# Substitutions in a minibinder against acyl carrier protein

The target is acyl carrier protein: MQDNEIFEKVQDIVAEQLGIEKTIVTREANFSSDLGADSLDTVELVMAIEEKFAIEIPDEDAEKITNLSEVVDFIKSKLNTISV

The starting minibinder is: SRRRRLRLRRRLRHLLRRRRHNRFRYKRAVHSDPGEAADAQRIVDELEPEIRPLLPEEREVIAAEAAAQ

Predicted starting complex, target first:
Amino acid sequence: MQDNEIFEKVQDIVAEQLGIEKTIVTREANFSSDLGADSLDTVELVMAIEEKFAIEIPDEDAEKITNLSEVVDFIKSKLNTISV
Amino acid sequence: SRRRRLRLRRRLRHLLRRRRHNRFRYKRAVHSDPGEAADAQRIVDELEPEIRPLLPEEREVIAAEAAAQ
Repeated sequence: MQDNEIFEKVQDIVAEQLGIEKTIVTREANFSSDLGADSLDTVELVMAIEEKFAIEIPDEDAEKITNLSEVVDFIKSKLNTISV
Repeated sequence: SRRRRLRLRRRLRHLLRRRRHNRFRYKRAVHSDPGEAADAQRIVDELEPEIRPLLPEEREVIAAEAAAQ
């Protein structure tokens, strides 16, 4: 799955669950300070992402993630069984 | 334990969705309809004690599995 496809899927999830416009959900957008997500919003987002991409996000990794680019990088890392 | 975790996740997601819905109701009504805003806030307050116990239980199961390694 391509980076941009992952970002668009995450962007859709975030916009829907926070009730905000997709245009303000940018790669650099901070979930709490820019988008207004609280800790329970974050739990809901993580659970939706885990289900959408069929991955597990440990709480320690979820706590490190502060913006969309970090989420996309984490998802990309988990989905990429690197073929060489 | 996996089935219990899946049931906890489903219940937690349901309650969080309801909380989010009522937070949107509050934001829409807070300046124009105090009664509607108060009702939305009441529901959010009622959901918190149902949500709060589920968070430690799910986190504790995950943390206990990691710490028990």

All structures and effects described here are predicted by computation, and none has been measured in an experiment.

## Trial 1: R13M

With R13M, in the binder's first helix, predicted affinity rises. The arginine lies against target E51 and forms a salt bridge with it, whereas methionine makes a nonpolar contact with target M47. Elsewhere, binder R52 gains a hydrogen bond to target S39 and contact with target L40, while binder L16 loses touch with target V43. The benefit may therefore come partly from a shift in the overall fit. This variant becomes the template.

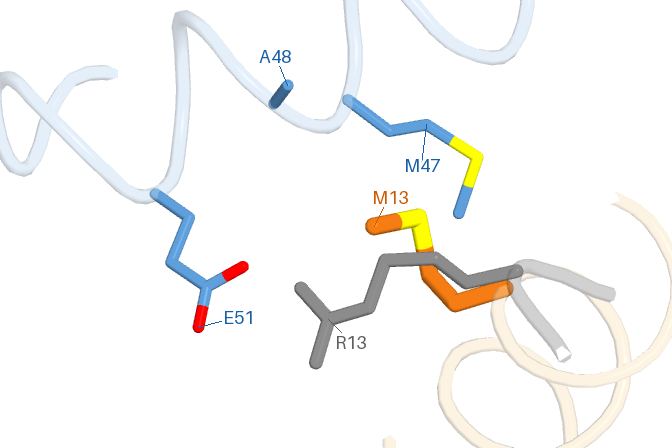
R13M beside target M47, A48 and E51, with the old side chain in gray, the new one in orange and target residues in blue. Only one of the repeated predictions is pictured each time, with dashes for its possible hydrogen bonds; the text counts only contacts that most of the models share.

## Trial 2: R9Y and R52Y

Combining R9Y in helix 1 with R52Y in helix 2 makes predicted affinity fall sharply. In the template, R9 rests on target M47, hydrogen-bonds to its backbone and pairs with target E50, while R52 engages target S39 and L40. The variant cannot be placed reliably on the target. Tyrosine lacks arginine's charge and flexibility, which could matter at either site. Neither substitution is kept.

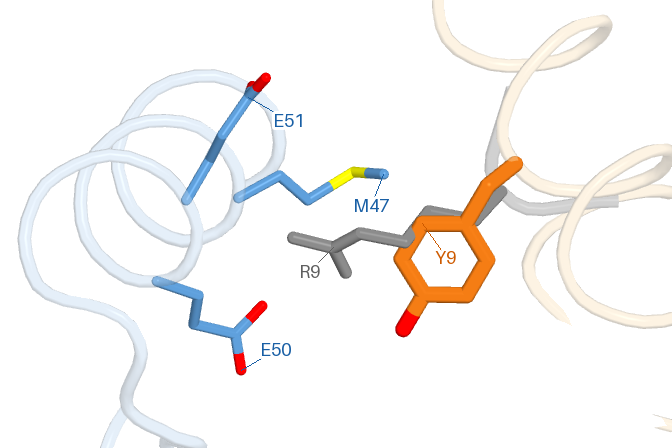
R9Y laid onto the template's pose, near target M47, E50 and E51.

## Trial 3: R20Y

R20Y, in helix 1, brings a large fall in predicted affinity. Binder R20 lies along target Q17 and E44 and forms a salt bridge with the latter. With tyrosine, no dependable binding arrangement emerges. A rigid, neutral ring probably suits this polar patch less well than a long, charged chain. The template keeps R20.

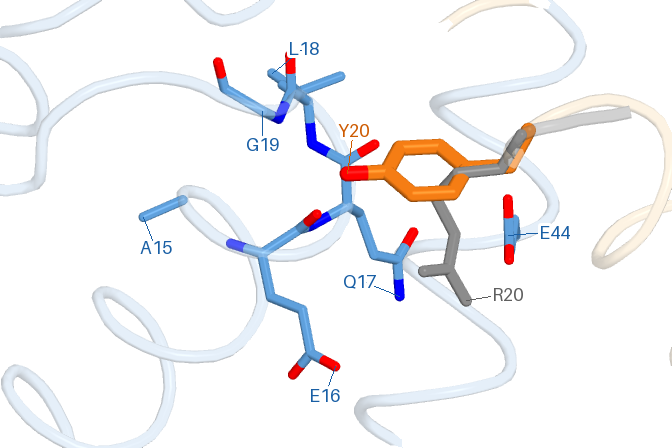
R20Y overlaid on the template's pose, with target A15 through G19 and E44.

## Trial 4: E48Y

When helix 2 receives E48Y, predicted affinity falls steeply. Binder E48 only grazes target L40, yet the tyrosine variant has no well-defined position on the target. So faint a contact does not explain the loss, but the trial shows that a nearby leucine is no guarantee that an aromatic ring will help. E48 stays.

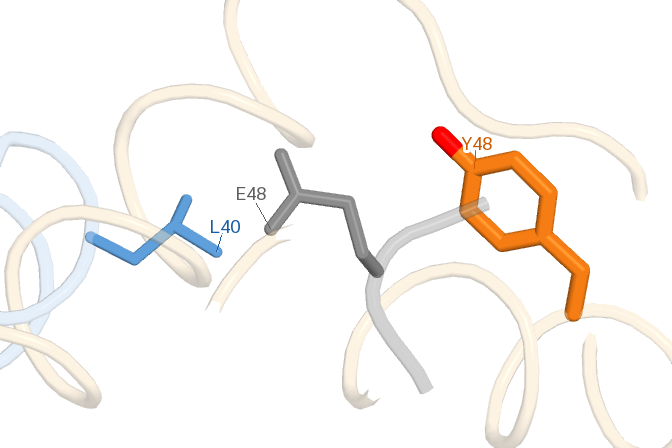
E48Y superimposed on the template's pose, beside target L40.

## Trial 5: R9E and E48P

R9E and E48P are made together, and predicted affinity falls far below the template's. The bound arrangement becomes uncertain. Glutamate at binder position 9 puts a negative charge where arginine pairs with target E50. Proline at position 48 replaces a marginal contact with target L40 and may distort helix 2, since it cannot donate a backbone hydrogen bond. Either could be responsible, and both are dropped.

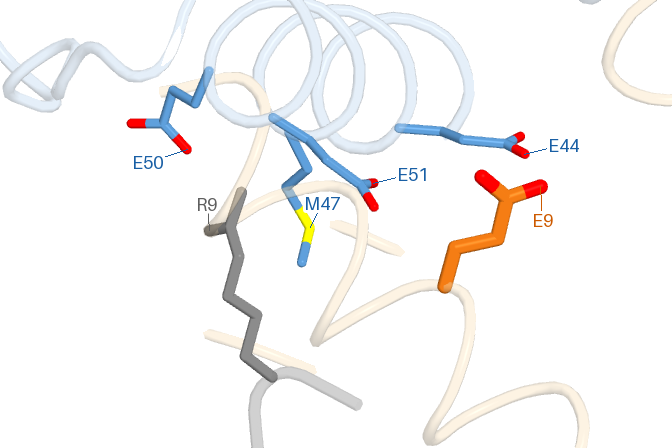
R9E laid onto the template's pose, among target E44, M47, E50 and E51.

## Trial 6: L55W

After L55W in helix 2, predicted affinity falls markedly. Binder L55 makes a hydrophobic contact with target V43, and the tryptophan variant yields no trustworthy complex. Tryptophan is hydrophobic too, so size or shape is the likelier problem: its double ring may not fit the space that leucine fills. L55 is retained.

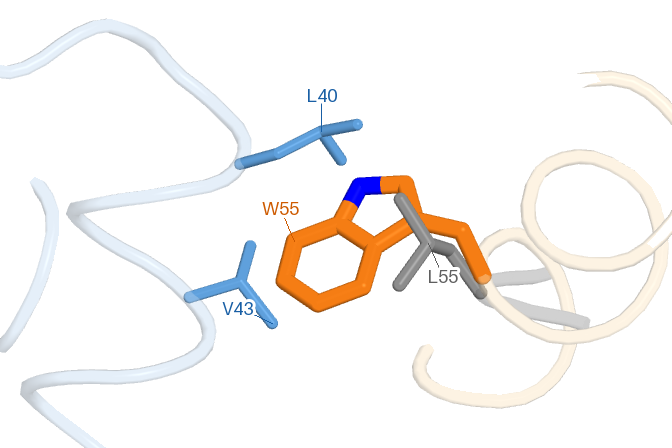
L55W overlaid on the template's pose, near target L40 and V43.

## Trial 7: R52S

R52S causes a steep fall in predicted affinity. Binder R52 hydrogen-bonds to target S39 and leans on target L40; with serine, the binder's placement is unresolved. Serine can form hydrogen bonds, but it is probably too short to reach the same partner or to cover the leucine. The template is unchanged.

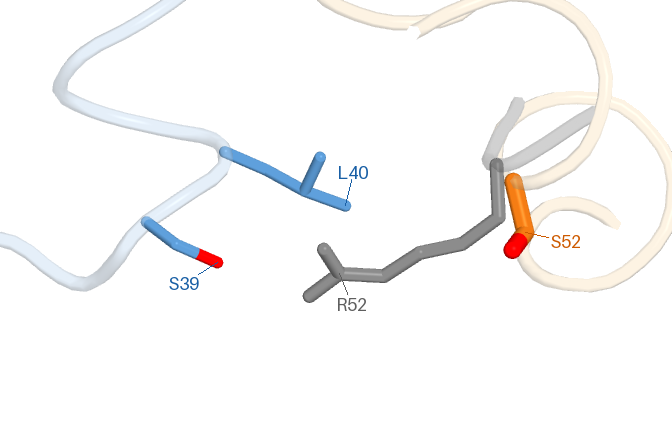
R52S superimposed on the template's pose, with target S39 and L40.

## Trial 8: E48R

Reversing a charge with E48R makes predicted affinity fall sharply. The glutamate's light touch on target L40 gives way to a complex too uncertain to interpret. Although the target is acidic, extra positive charge evidently does not help everywhere. E48 might help stabilize the arginine-rich binder itself, but its target contacts leave the cause open. The substitution is discarded.

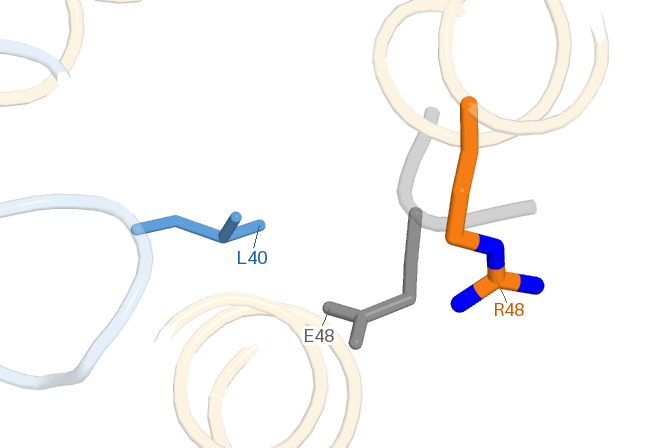
E48R laid onto the template's pose, next to target L40.

## Trial 9: R23K

With R23K in helix 1, predicted affinity rises. Arginine and lysine both form salt bridges with target D38 and D41, so the contacts do not account for the gain. Lysine's compact charged tip may simply sit more comfortably at this pair of aspartates. K23 joins M13 in the template.

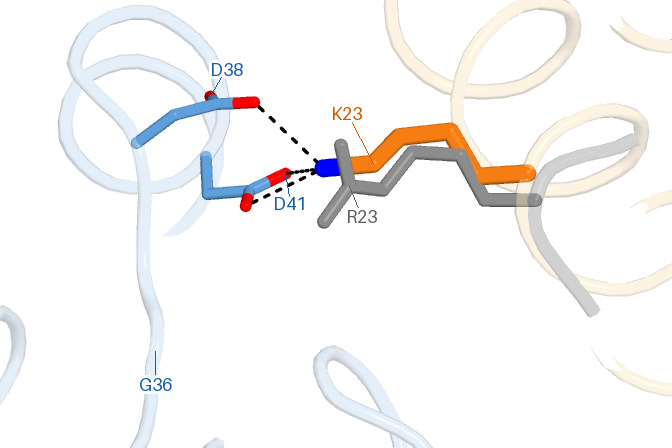
R23K with target G36, D38 and D41.

## Trial 10: K27R and R52L

Pairing K27R in helix 1 with R52L leaves predicted affinity about the same. Binder K27 hydrogen-bonds to the backbone of target G19, and arginine reaches the backbone of target L18 as well. Meanwhile, leucine at position 52 gives up the hydrogen bond to target S39 and only brushes target L40. A gain may offset a loss, or both substitutions may be nearly neutral. The template keeps K27 and R52.

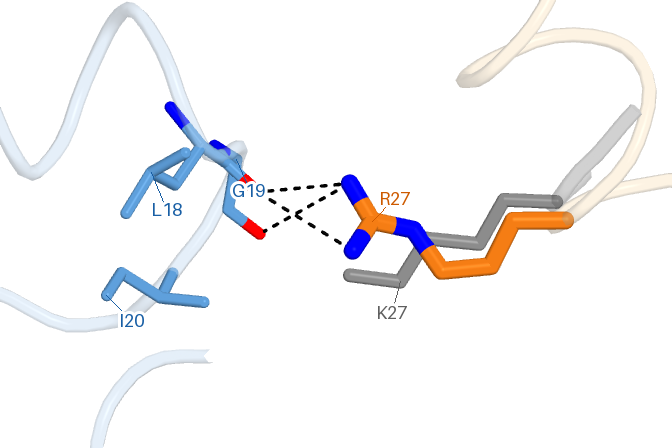
K27R beside target L18, G19 and I20.

## Trial 11: I51L

I51L changes a helix 2 residue to its isomer, and predicted affinity falls a long way. Binder I51 sits against target L40, whereas the leucine variant finds no reliable fit. The side chains share their size and nonpolar character but branch at different carbons, which suggests that shape matters here. I51 remains.

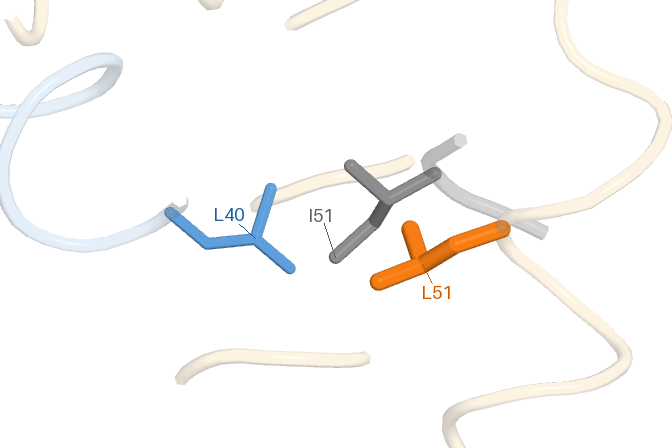
I51L overlaid on the template's pose, beside target L40.

## Trial 12: K27T

Under K27T, predicted affinity falls heavily. The template's lysine reaches the backbone of target G19, but the threonine variant cannot be positioned with confidence. Both lysine and arginine make that hydrogen bond, so threonine may be too short, and the lost charge could also contribute. It is not carried forward.

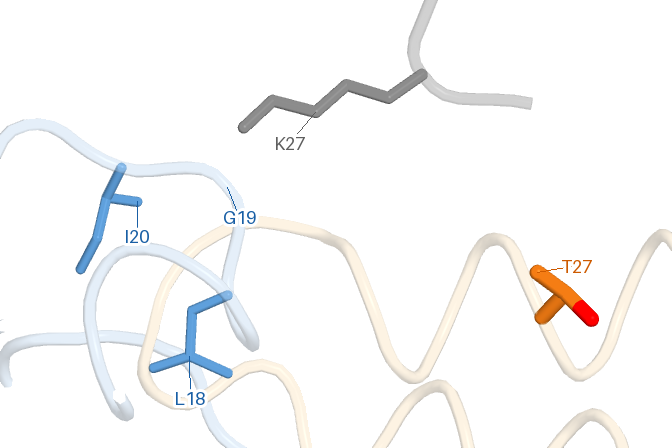
K27T superimposed on the template's pose, near target L18, G19 and I20.

## Trial 13: R9F and R17N

The helix 1 substitutions R9F and R17N produce a large fall in predicted affinity. No credible bound structure results. Phenylalanine cannot reproduce R9's salt bridge to target E50 or its hydrogen bond to the backbone of target M47, while binder R17 only skims target E44. Position 9 is the more obvious suspect, but its replacements have each come with a second substitution, so its share is uncertain. Both arginines stay.

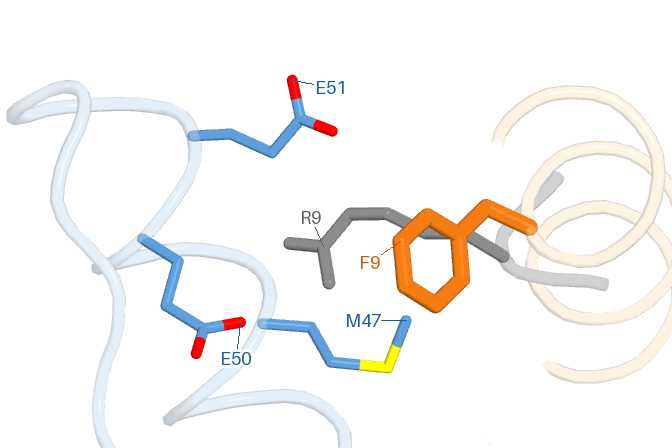
R9F laid onto the template's pose, with target M47, E50 and E51.

## Trial 14: L12F and E58V

With L12F in helix 1 and E58V in helix 2, predicted affinity falls steeply. Binder L12 presses against target M47, which binder E58 just reaches. The variant's own contacts are too uncertain to read. Phenylalanine might crowd the methionine, or valine, a poor helix former, might unsettle helix 2. The pair is set aside.

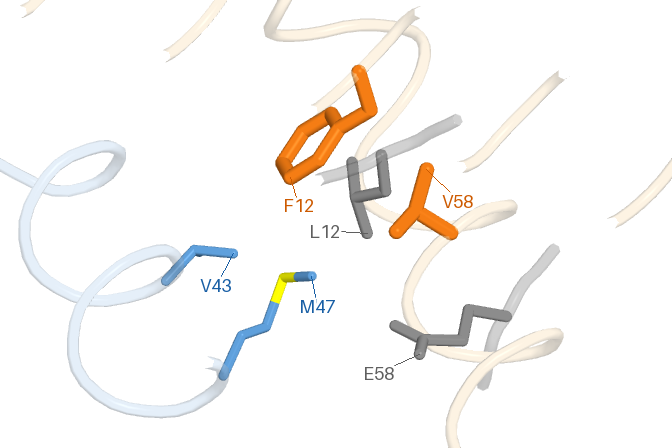
L12F and E58V near target V43 and M47.

## Trial 15: M13R

M13R restores the starting residue, and predicted affinity holds roughly level. Contact with target M47 is traded back for contact and a salt bridge with target E51. Methionine's advantage in trial 1 thus does not reappear now that the binder carries K23. Position 13 seems able to use either partner, with a preference that may depend on the rest of the sequence. The template retains M13.

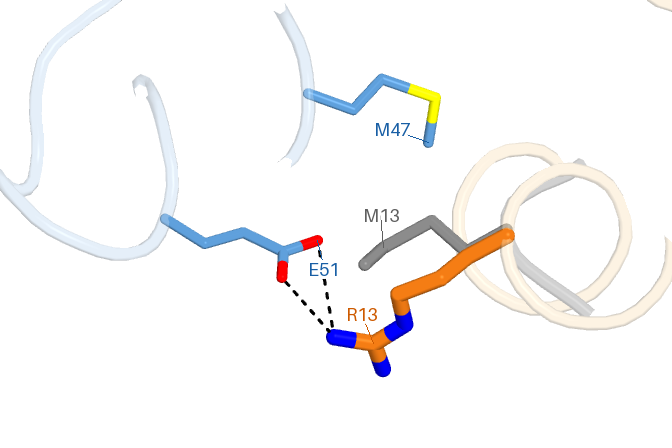
M13R with target M47 and E51.

## Trial 16: R20K

R20K keeps the positive charge, and predicted affinity falls sharply. Lysine still touches target Q17 and E44 and preserves the salt bridge to the latter, but binder L16 loses its contact with target L40. Arginine's longer reach and broad, flat tip may hold helix 1 in a way that neither lysine nor tyrosine can. The same exchange helps at position 23, so even conservative substitutions must be judged site by site. R20 stays.

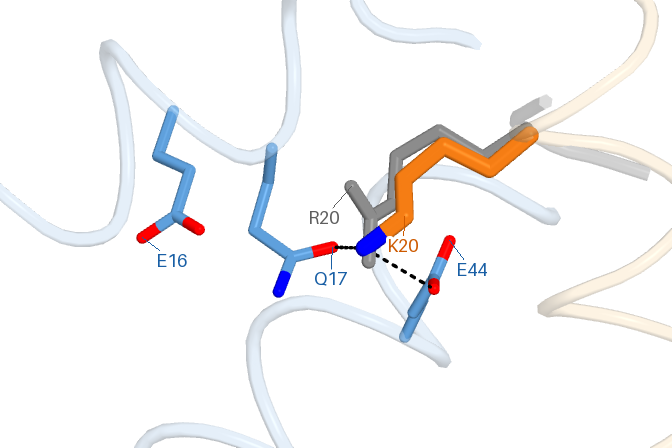
R20K beside target E16, Q17 and E44.

## Trial 17: L12I and E58L

With L12I and E58L together, predicted affinity rises sharply. Isoleucine at position 12 lies against target M47 as leucine does, and leucine at position 58 touches that methionine only lightly, like the glutamate it replaces. The new contact is elsewhere, as binder E48 settles against target L40.

A less polar environment around target M47, or a small adjustment of the helices, could underlie the gain, though neither substitution can be credited alone. Phenylalanine and valine fare badly at these same positions, so hydrophobicity by itself seems insufficient. Both I12 and L58 enter the template.

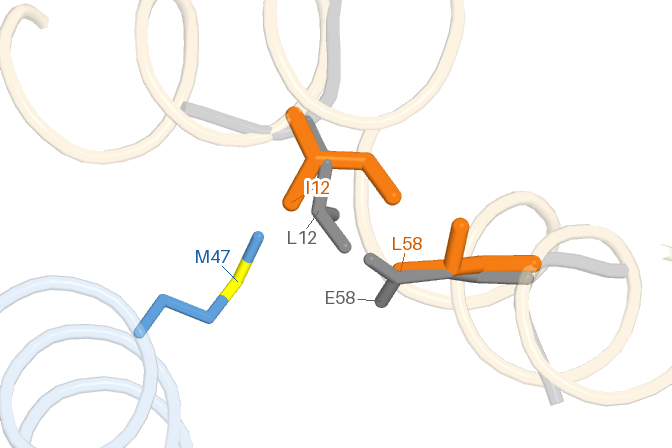
L12I and E58L around target M47.

## Trial 18: R19V

R19V, in helix 1, leads to a large fall in predicted affinity. Binder R19 forms salt bridges with target D38 and D41 while resting on target L40. Valine makes no lasting contact with the target, presumably because it lacks both the reach and the charge. Binder L16 regains contact with target V43, but this evidently does not compensate. R19 is kept.

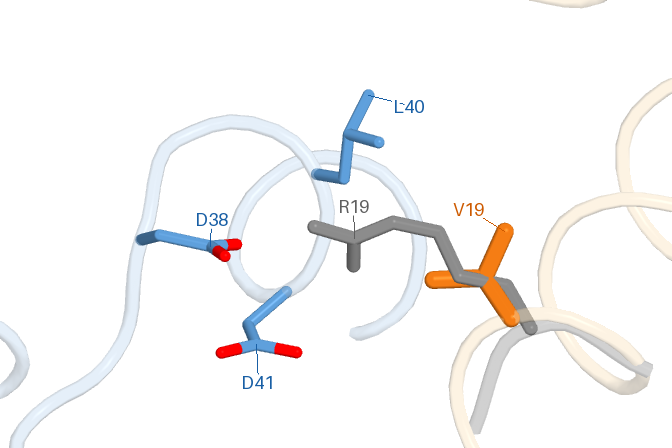
R19V with target D38, L40 and D41.

## The final design

The best design overall carries L12I, M13 from R13M, K23 from R23K, and E58L, and its predicted affinity is far above that of the start.

Its sequence is: SRRRRLRLRRRIMHLLRRRRHNKFRYKRAVHSDPGEAADAQRIVDELEPEIRPLLPELREVIAAEAAAQ

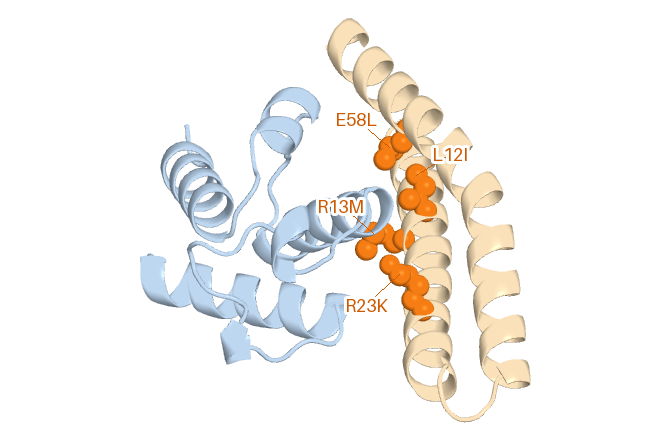
The whole final complex, with the target in pale blue, the binder in pale orange and side chains that differ from the start as orange spheres.

## What this target wants from a binder

The predictions favor long, positively charged side chains facing the target's acidic residues. On helix 1, binder R5 pairs with target E56, R9 with target E50, R20 with target E44, and both R19 and K23 with target D38 and D41. On helix 2, R59 pairs with target D59. Arginine is preferred at position 20 and lysine at 23, while position 27 appears to need a long hydrogen-bond donor that can reach the backbone of target G19.

They also favor moderately sized nonpolar side chains over target L40, V43 and M47. Binder I12 and M13 meet the methionine, L16 and I51 the leucine, and L55 the valine. I12 is favored in combination with L58, and position 13 also tolerates arginine. Binder E48 and R52 add cover for target L40, with R52 hydrogen-bonding to target S39. Binder F24 lies across target Q17 to G19, although it, like binder R5, L16 and R59, is never varied.

The predictions argue against shortening binder R19, K27 or R52 to small residues, placing aromatic rings at positions 20, 48 or 55, and reversing the charge of E48. Replacing R9 also looks risky, on the evidence of paired substitutions only. Even R20K and I51L are strongly disfavored, which suggests that this surface selects for side-chain shape as well as charge and hydrophobicity.